# Lab notebook: a nanobody against a DUF6922 domain

The target was a DUF6922 domain-containing protein from Candidatus Berkelbacteria; the sequence used may be one domain of it. The binder was a nanobody of 119 residues.

Target sequence: MKNAILKPIFWDLDAEKLDIEKNSRQIIERILEWGDLEQVHWMFKIYPKEQIIEVVKKSRQLSLVKAKYWASHFCIPKKDVRCLQPSFRKIYRSIWPY

Starting nanobody: QVQLVESGGGLVQAGGTLKLSCAASGSIDFIFGMAWYRQAPGKQRELVASIDLFGTTEYADSVKGRFTISKDNAENTLYLRMNSLKPEDTAVYYCKADLVVDREDQDYWGQGTQVTVSS

This is the structural model for those sequences.
């Protein structure tokens, strides 16, 4: 069964239609946020570490908790992670003005 | 190249406590599990305790309630706190790591540390 490992975390689309290369950013991002040990293990075997690190740095979708976790795991400075920058968090506070 | 270095073994009286450490170093992409095994003279190597990336642990029945496995993710260091030690715990204790290097599954073993429990 194609992409069976991804089905549990892609409840919103047909996982068999995902292309590992063309959809790599979406797959990595979903695994970083929602993956259990099996998906995370698979991700490290499918993608070069540097590609995963780029997704951690550039993602606009990772929760604060997961962005902190993976930045720590890869030893990425907070200033290099979009979701952890003060300007990005300032947008969240403007939605909650007081 | 990956290295596992154990420390903390030694001679202890029955009822005593020891804390083993295993430090992992080298070019490691991902550690998905670590474990302690032990081997007494003339016996097969047996699993003592294991822990995965997310902290899920398993223990051999013979050590449950007495031994605690833990890890420090920032230092890639595995620990085994051994309480209420018995002479039958005497063995060489080995650290094992299941990991990914350059997108390939690999496993590594430490050289072992001797634990001797006297009555």

All structures here were modelled, and any effect on binding reported below is a computed forecast, not a laboratory measurement. Residues are numbered sequentially along each chain.

The site on the target was mostly helical. L37, V40, H41 and F44 offered a largely greasy surface, K45, I46 and K49 followed, and Y69, W70 and H73 came from another stretch of helix. Loop residues G35, D36, Y47 and P48 lay at the edges.

In the starting model, all three binder loops took part. In CDR1, D29 formed a salt bridge with target K49, F30 lay against V40, H41 and F44, and F32 met H41. In CDR2, D52, L53 and F54 gathered around L37, with F54 also reaching D36. In CDR3, V100 sat against F44 and K45, R103 hydrogen-bonded to the backbone of K45 and I46, and D105 paired with K45 and hydrogen-bonded to H41. This nanobody was the first running best.

## 1. V to Q at position 100

The first variant carried one substitution in CDR3, V to Q at position 100. The binder's V100 had been packed against the target's F44 and K45. The variant ranked far worse, and the running best was unchanged. The model gave no reliable placement for Q100, so its contacts could not be read. A likely reason is that a polar amide is a poor replacement for a small greasy side chain beside the ring of F44.

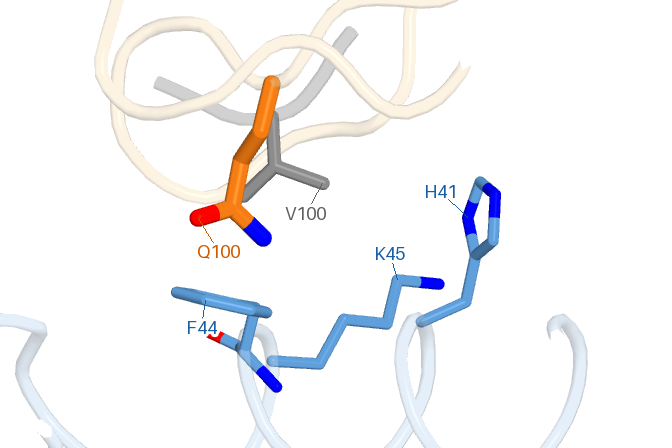
V to Q at position 100, with the old side chain in gray, the new one in orange and target residues H41, F44 and K45 in blue. In every panel, a dashed line is a polar contact in that particular model; some don't hold up in repeat predictions, and the text doesn't count them.

## 2. R to E at position 103

The next substitution, R to E at position 103, was also in CDR3. R103 had hydrogen-bonded through its side chain to the backbone of the target's K45 and I46, and had lain along K45. This variant is predicted to impair binding severely, and it was not kept. E103 had no dependable modelled position. Charge alone does not explain the drop, since an acid might have been expected to suit K45; losing arginine's hydrogen bonds to the backbone is a more plausible cause.

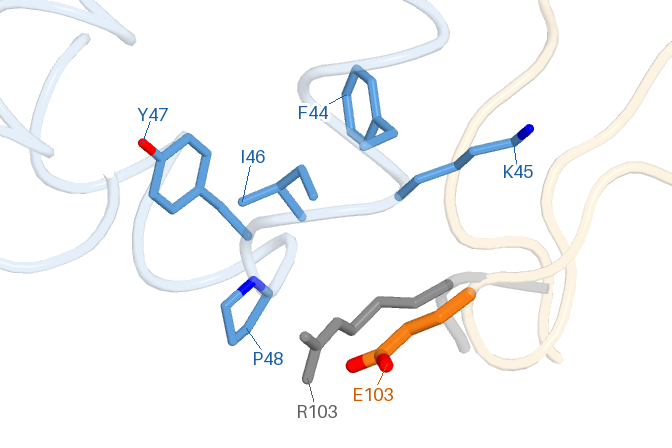
R to E at position 103, shown with target residues F44, K45, I46, Y47 and P48.

## 3. F to Y at 30, R to K at 103, D to E at 105

Three substitutions came together: F to Y at position 30, R to K at position 103 and D to E at position 105. F30 had covered V40, H41 and F44; R103 had held the backbone of K45 and I46; D105 had paired with K45 and hydrogen-bonded to H41. The variant ranked worse than the running best, which stayed in place. None of the three new residues could be placed reliably. Each swap was chemically mild, and the result cannot be assigned to any one of them.

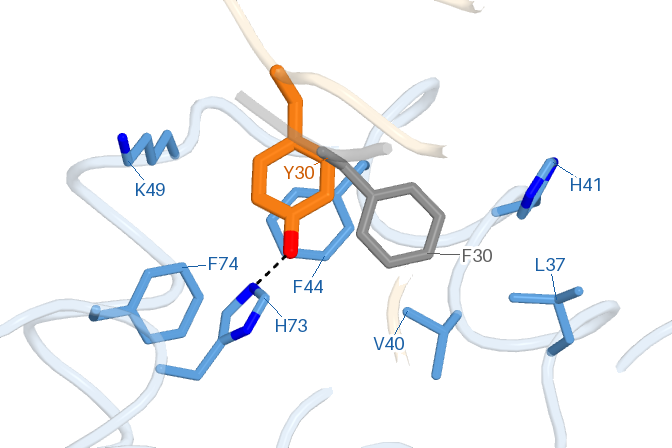
F to Y at position 30, shown with target residues including V40, H41, F44 and K49.

## 4. F to R at position 30

Here the only substitution was F to R at position 30, in CDR1, where F30 had rested on the target's V40, H41 and F44. Binding is predicted to be impaired, and the running best did not change. No trustworthy contacts emerged for R30. The likely problem is a positive charge set against a mainly greasy patch, with lysines already nearby.

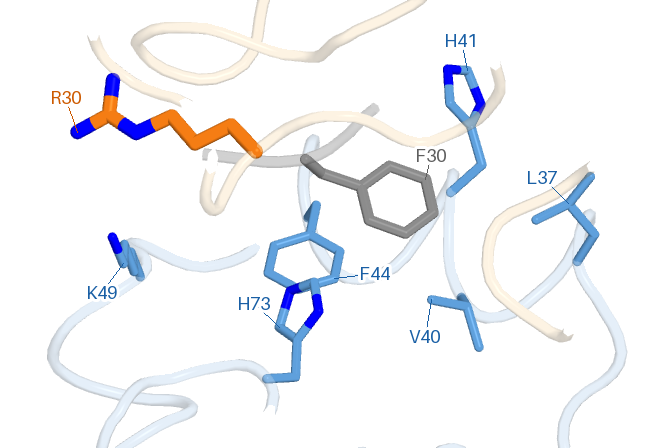
F to R at position 30, shown with target residues including V40, H41, F44 and K49.

## 5. R to H at position 103

Position 103 was varied again, this time R to H. The original arginine still held the backbone of the target's K45 and I46 and lay along K45. The variant ranked worse and was set aside. As the model left H103 without a reliable position, the contacts give no direct explanation. Histidine is shorter than arginine and may not have kept the same backbone hydrogen bonds.

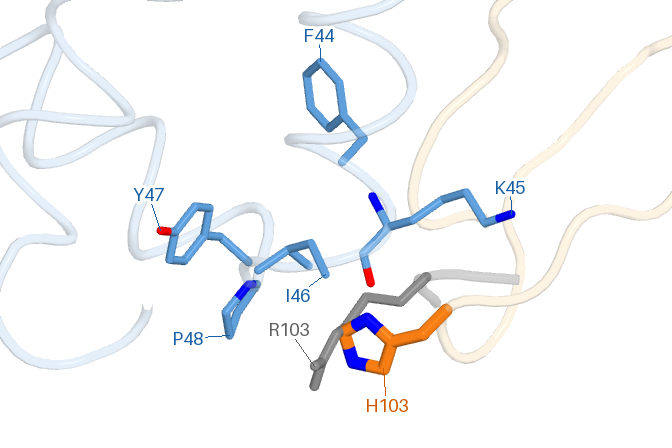
R to H at position 103, shown with target residues F44, K45, I46, Y47 and P48.

## 6. F to I at position 30

The substitution was F to I at position 30. As before, F30 had covered the target's V40, H41 and F44. This variant ranked far better and became the running best, so I30 was carried forward. I30 kept F44 but now also met W70 and H73. Nearby, the backbone of D29 gained a hydrogen bond to H73, and F32 reached V40. The inference is that a compact, greasy, non-aromatic side chain fits between these target residues better than a flat ring.

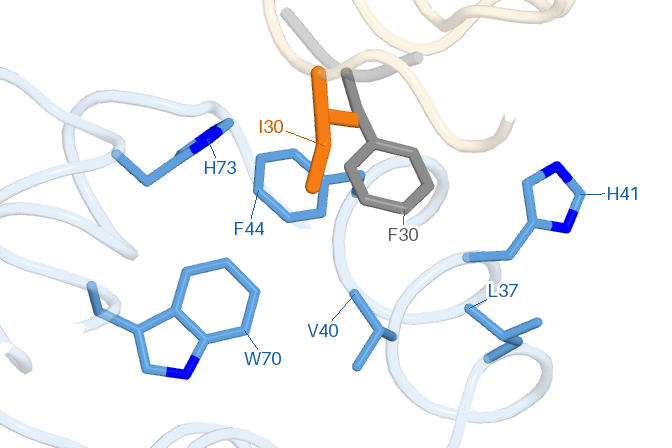
F to I at position 30, shown with target residues L37, V40, H41, F44, W70 and H73.

## 7. E to K at position 104

Next came E to K at position 104 in CDR3. E104 had made only marginal contact with the target's K45. The variant ranked about level with the running best, which was retained without the change. K104 had no lasting contact with the target. Even a reversal of charge seems to matter little where the side chain hardly meets the other protein.

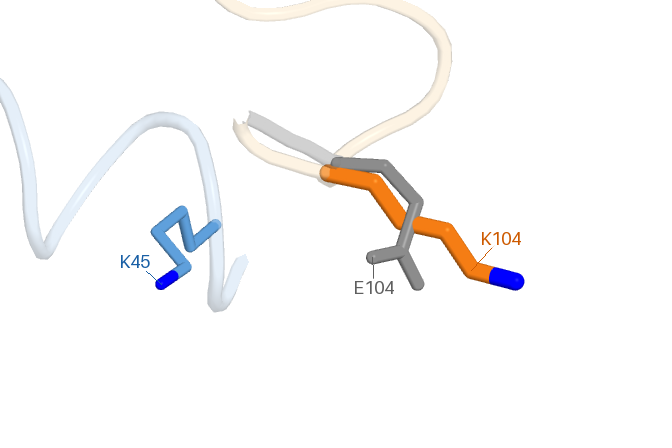
E to K at position 104, shown with target residue K45.

## 8. F to L at position 32

This variant changed F to L at position 32 in CDR1. F32 had by now packed against the target's V40, H41 and F44. The substitution is predicted to improve binding, and L32 joined I30 in the running best. L32 touched fewer residues, keeping H41 and adding L37 while giving up V40 and F44. A smaller aliphatic side chain may simply suit L37 better than a bulky ring.

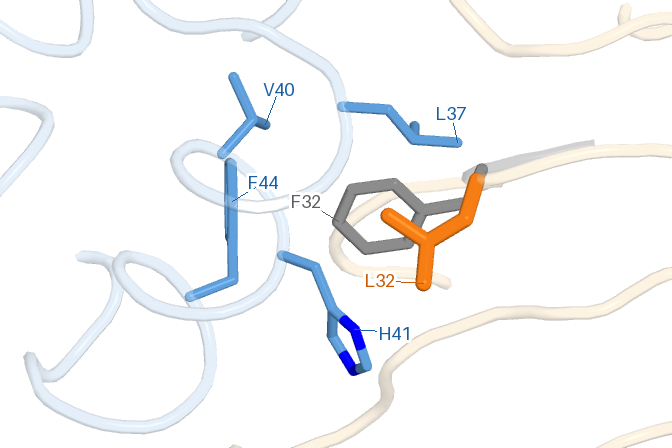
F to L at position 32, shown with target residues L37, V40, H41 and F44.

## 9. D to T at position 107

The substitution was D to T at position 107, towards the end of CDR3. D107 had no steady contact with the target. The variant ranked better and became the running best, with T107 carried forward. T107 did not touch the target either, so the contacts do not account for the gain.

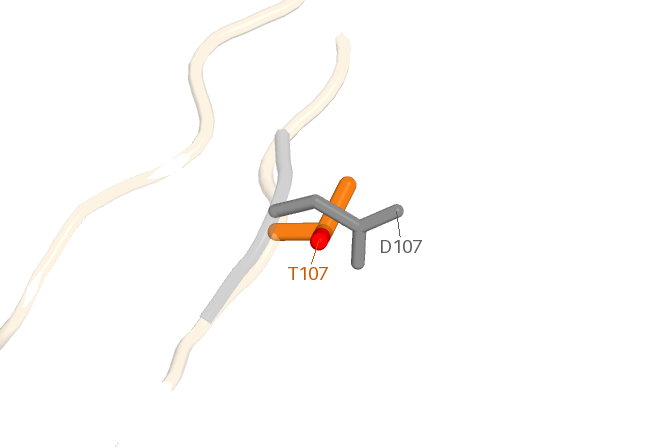
D to T at position 107, where no target residue is close enough to be drawn.

## 10. D to E at position 29

At position 29 in CDR1, D was changed to E. D29 had packed against the target's F44 and K49, formed a salt bridge with K49, and hydrogen-bonded through its backbone to H73. The variant ranked far worse and was dropped. E29 kept only the backbone hydrogen bond; elsewhere, L53 lost V40 and R103 lost Y47. The charge was the same, so the extra length of glutamate is the likely fault.

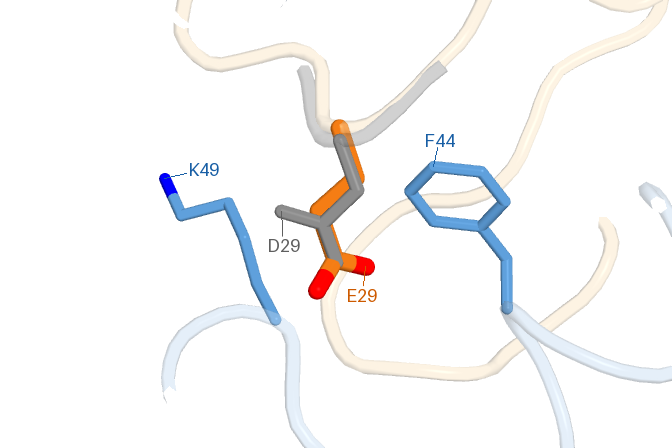
D to E at position 29, shown with target residues F44 and K49.

## 11. D to V at position 98

D to V at position 98, in CDR3, was the sole substitution. D98 had no steady contact with the target. The outcome was roughly level with the running best, which stayed as it was. V98 made no steady contact either, in keeping with a position away from the interface.

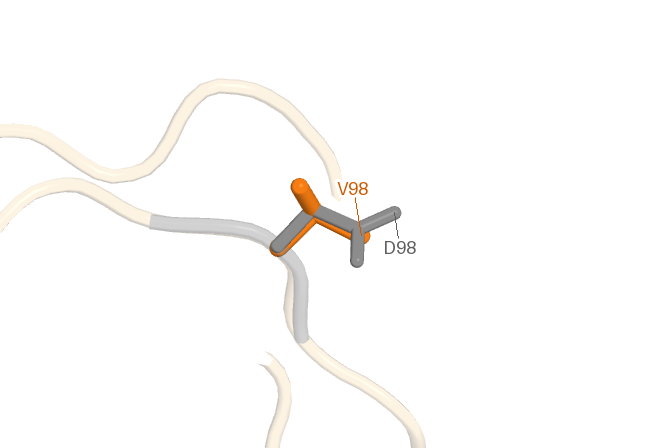
D to V at position 98, where no target residue is close enough to be drawn.

## 12. V to F at position 100

Position 100 returned with V to F. V100 still lay against the target's F44 and K45. The variant is predicted to impair binding severely, and valine was retained. F100 kept both contacts and added H41, which D105 also gained. Yet D29 lost F44 and its salt bridge with K49, and R103 no longer packed on K45. The large ring probably needed more room than the site allowed, at the expense of its neighbors.

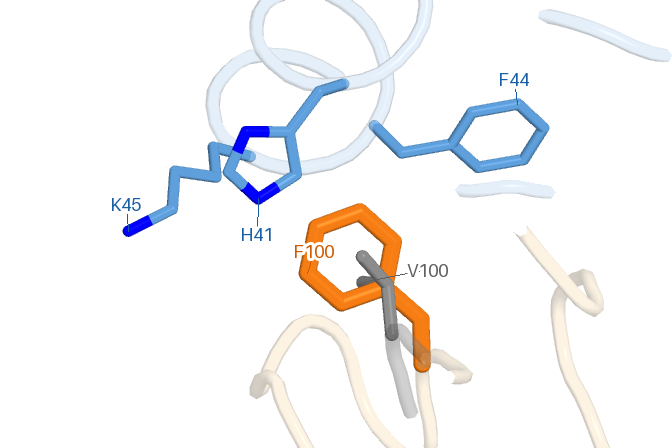
V to F at position 100, shown with target residues H41, F44 and K45.

## 13. G to S at 33, D to T at 52, E to K at 104

Three substitutions were combined: G to S at position 33 in CDR1, D to T at position 52 in CDR2, and E to K at position 104 in CDR3. G33 had no steady contact with the target, D52 only grazed L37, and E104 was marginal to K45. The variant ranked better, and all three changes entered the running best. T52 now packed on L37, S33 stayed clear of the target, and K104 remained marginal. L53 lost V40, and V100 lost K45. Uncharged threonine plausibly suits L37 better than aspartate, but the gain belongs to the set and cannot be divided.

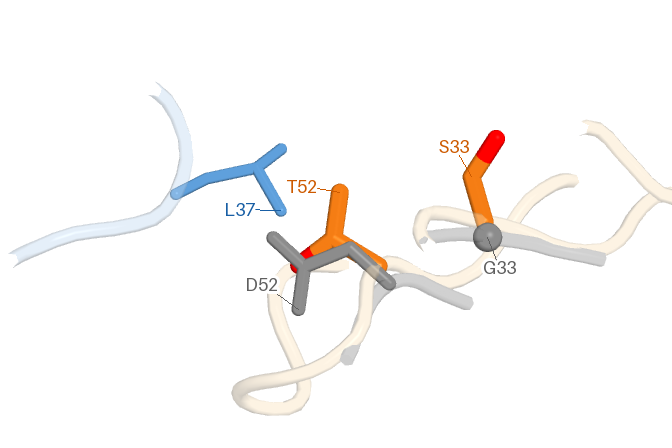
D to T at position 52 and G to S at position 33, shown with target residue L37.

## 14. D to Y at position 29

This variant put Y in place of D at position 29. D29 had its salt bridge with the target's K49, packing on F44 and K49, and a backbone hydrogen bond to H73. It ranked far worse, leaving the running best intact. Y29 still packed on K49 and its side chain hydrogen-bonded to that residue's backbone, but the other links were gone. F54 gained W70, while I30 lost W70 and R103 lost P48. Tyrosine has no negative charge to pair with K49, which probably outweighed its new contact.

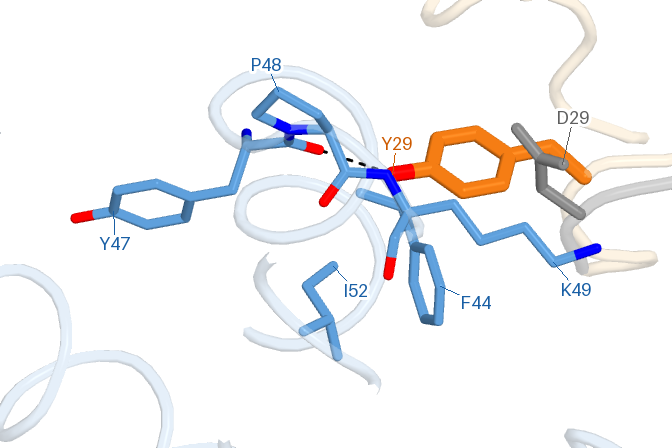
D to Y at position 29, shown with target residues F44, Y47, P48, K49 and I52.

## 15. D to F at position 29

The same position was then changed from D to F, starting again from D29 with its salt bridge to K49, its packing on F44 and K49, and its backbone bond to H73. Binding is again predicted to be much poorer, and D29 was retained. F29 only brushed K49. F54 gained W70, but I30 lost W70 and L32 lost L37. A greasy ring cannot replace the charge pairing with lysine, a likely part of the loss.

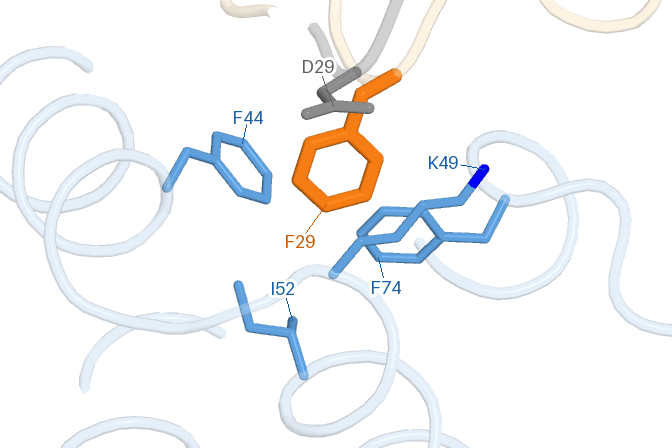
D to F at position 29, shown with target residues F44, K49, I52 and F74.

## 16. R to N at position 103

At position 103, R was changed to N. R103 had hydrogen-bonded to the backbone of the target's K45 and I46 while packing on K45, Y47 and P48. The two designs ranked about the same, so arginine stayed. N103 hydrogen-bonded to the backbone of F44 and Y47 and kept its packing on K45. Its shorter polar side chain seemingly made up for lost packing with a different set of backbone bonds.

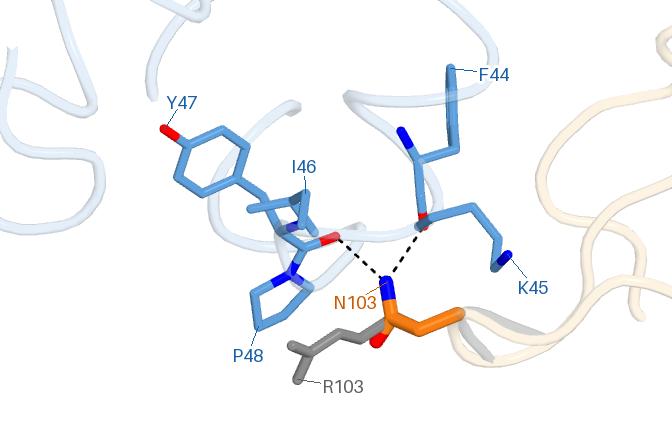
R to N at position 103, shown with target residues F44, K45, I46, Y47 and P48.

## 17. I to F at position 30

This substitution, I to F at position 30, restored the starting residue within the improved background. I30 had packed on the target's F44, W70 and H73. The variant ranked far worse, and I30 was kept. F30 went back to V40, H41 and F44, losing W70 and H73, while L53 lost L37. This mirrors the earlier exchange and again suggests that the bulky ring is a poor fit here.

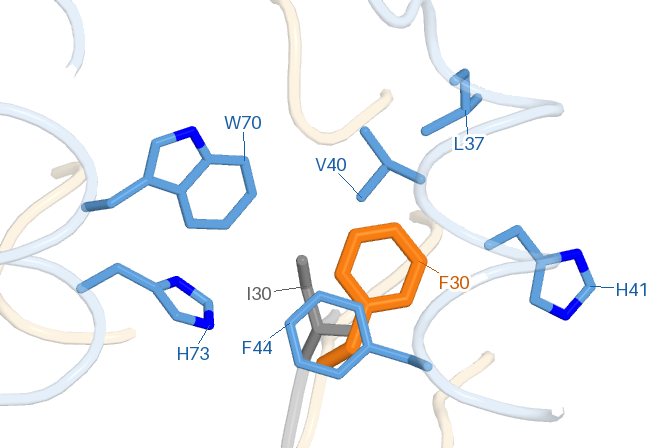
I to F at position 30, shown with target residues L37, V40, H41, F44, W70 and H73.

## 18. D to E at position 29

D to E at position 29 was repeated in the newer background. D29 had the same packing on F44 and K49, salt bridge with K49, and backbone hydrogen bond to H73. The variant ranked worse, and the running best stood. E29 kept the packing and the backbone bond but not the salt bridge, while V100 regained K45. The missing charge pairing is the clearest candidate for the loss.

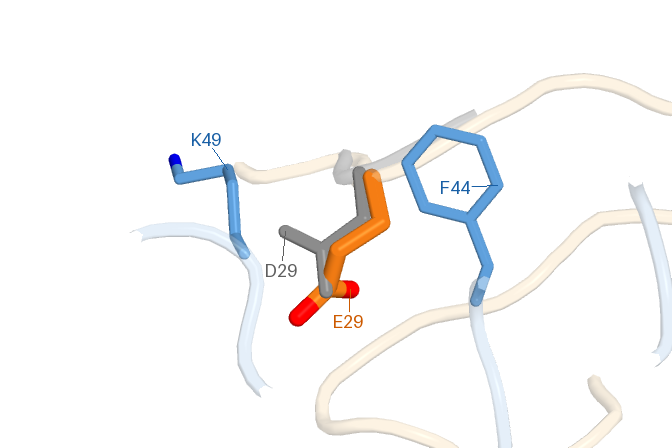
D to E at position 29, shown with target residues F44 and K49.

## The best design

The overall best was the variant that introduced S33, T52 and K104, on top of I30, L32 and T107. It ranked far better than the starting nanobody, and its interface was modelled with confidence.

Final nanobody: QVQLVESGGGLVQAGGTLKLSCAASGSIDIILSMAWYRQAPGKQRELVASITLFGTTEYADSVKGRFTISKDNAENTLYLRMNSLKPEDTAVYYCKADLVVDRKDQTYWGQGTQVTVSS

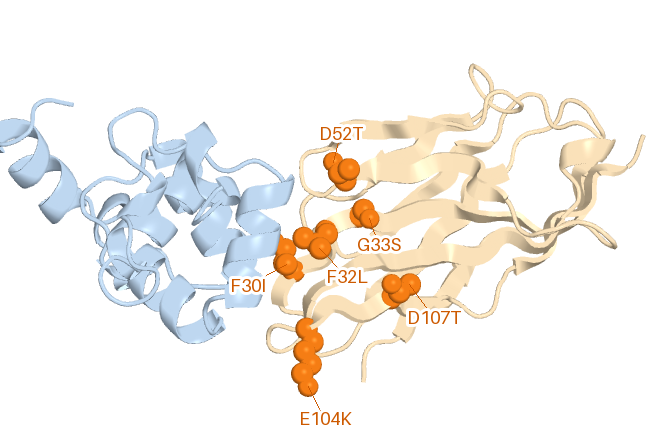
The whole final complex, with the target in pale blue, the binder in pale orange and the side chains that differ from the start as orange spheres.

## What this target wants from a binder

The predictions favor a short acid at position 29, placed to pair with the target's K49. Glutamate, tyrosine and phenylalanine all ranked lower there. At position 30 they favor compact, greasy isoleucine against F44, W70 and H73; phenylalanine lost in both directions of the exchange, and arginine also did poorly. Leucine is favored over phenylalanine at position 32, near L37 and H41.

Position 100 appears to want a small greasy residue beside F44, since both polar glutamine and bulky phenylalanine ranked far worse than valine. Position 103 seems to need a side chain that can hydrogen-bond to the target's backbone around K45. Arginine and asparagine ranked about equally, while glutamate and histidine fell behind.

Some lessons are less certain. Threonine at position 52 fits the greasy surface of L37, but it was tested only alongside other changes. D105 pairs with K45 in the final model, yet it was changed only within a losing trio. L53 and F54 also lie on L37 and were never varied. The benefit of T107 remains unexplained by contacts.

For a new binder to this site, the predictions favor compact greasy side chains over L37 and F44, an acid within reach of K49, and backbone hydrogen bonds near K45. They advise against oversized rings at positions 30 and 100, and against giving up the charge at position 29.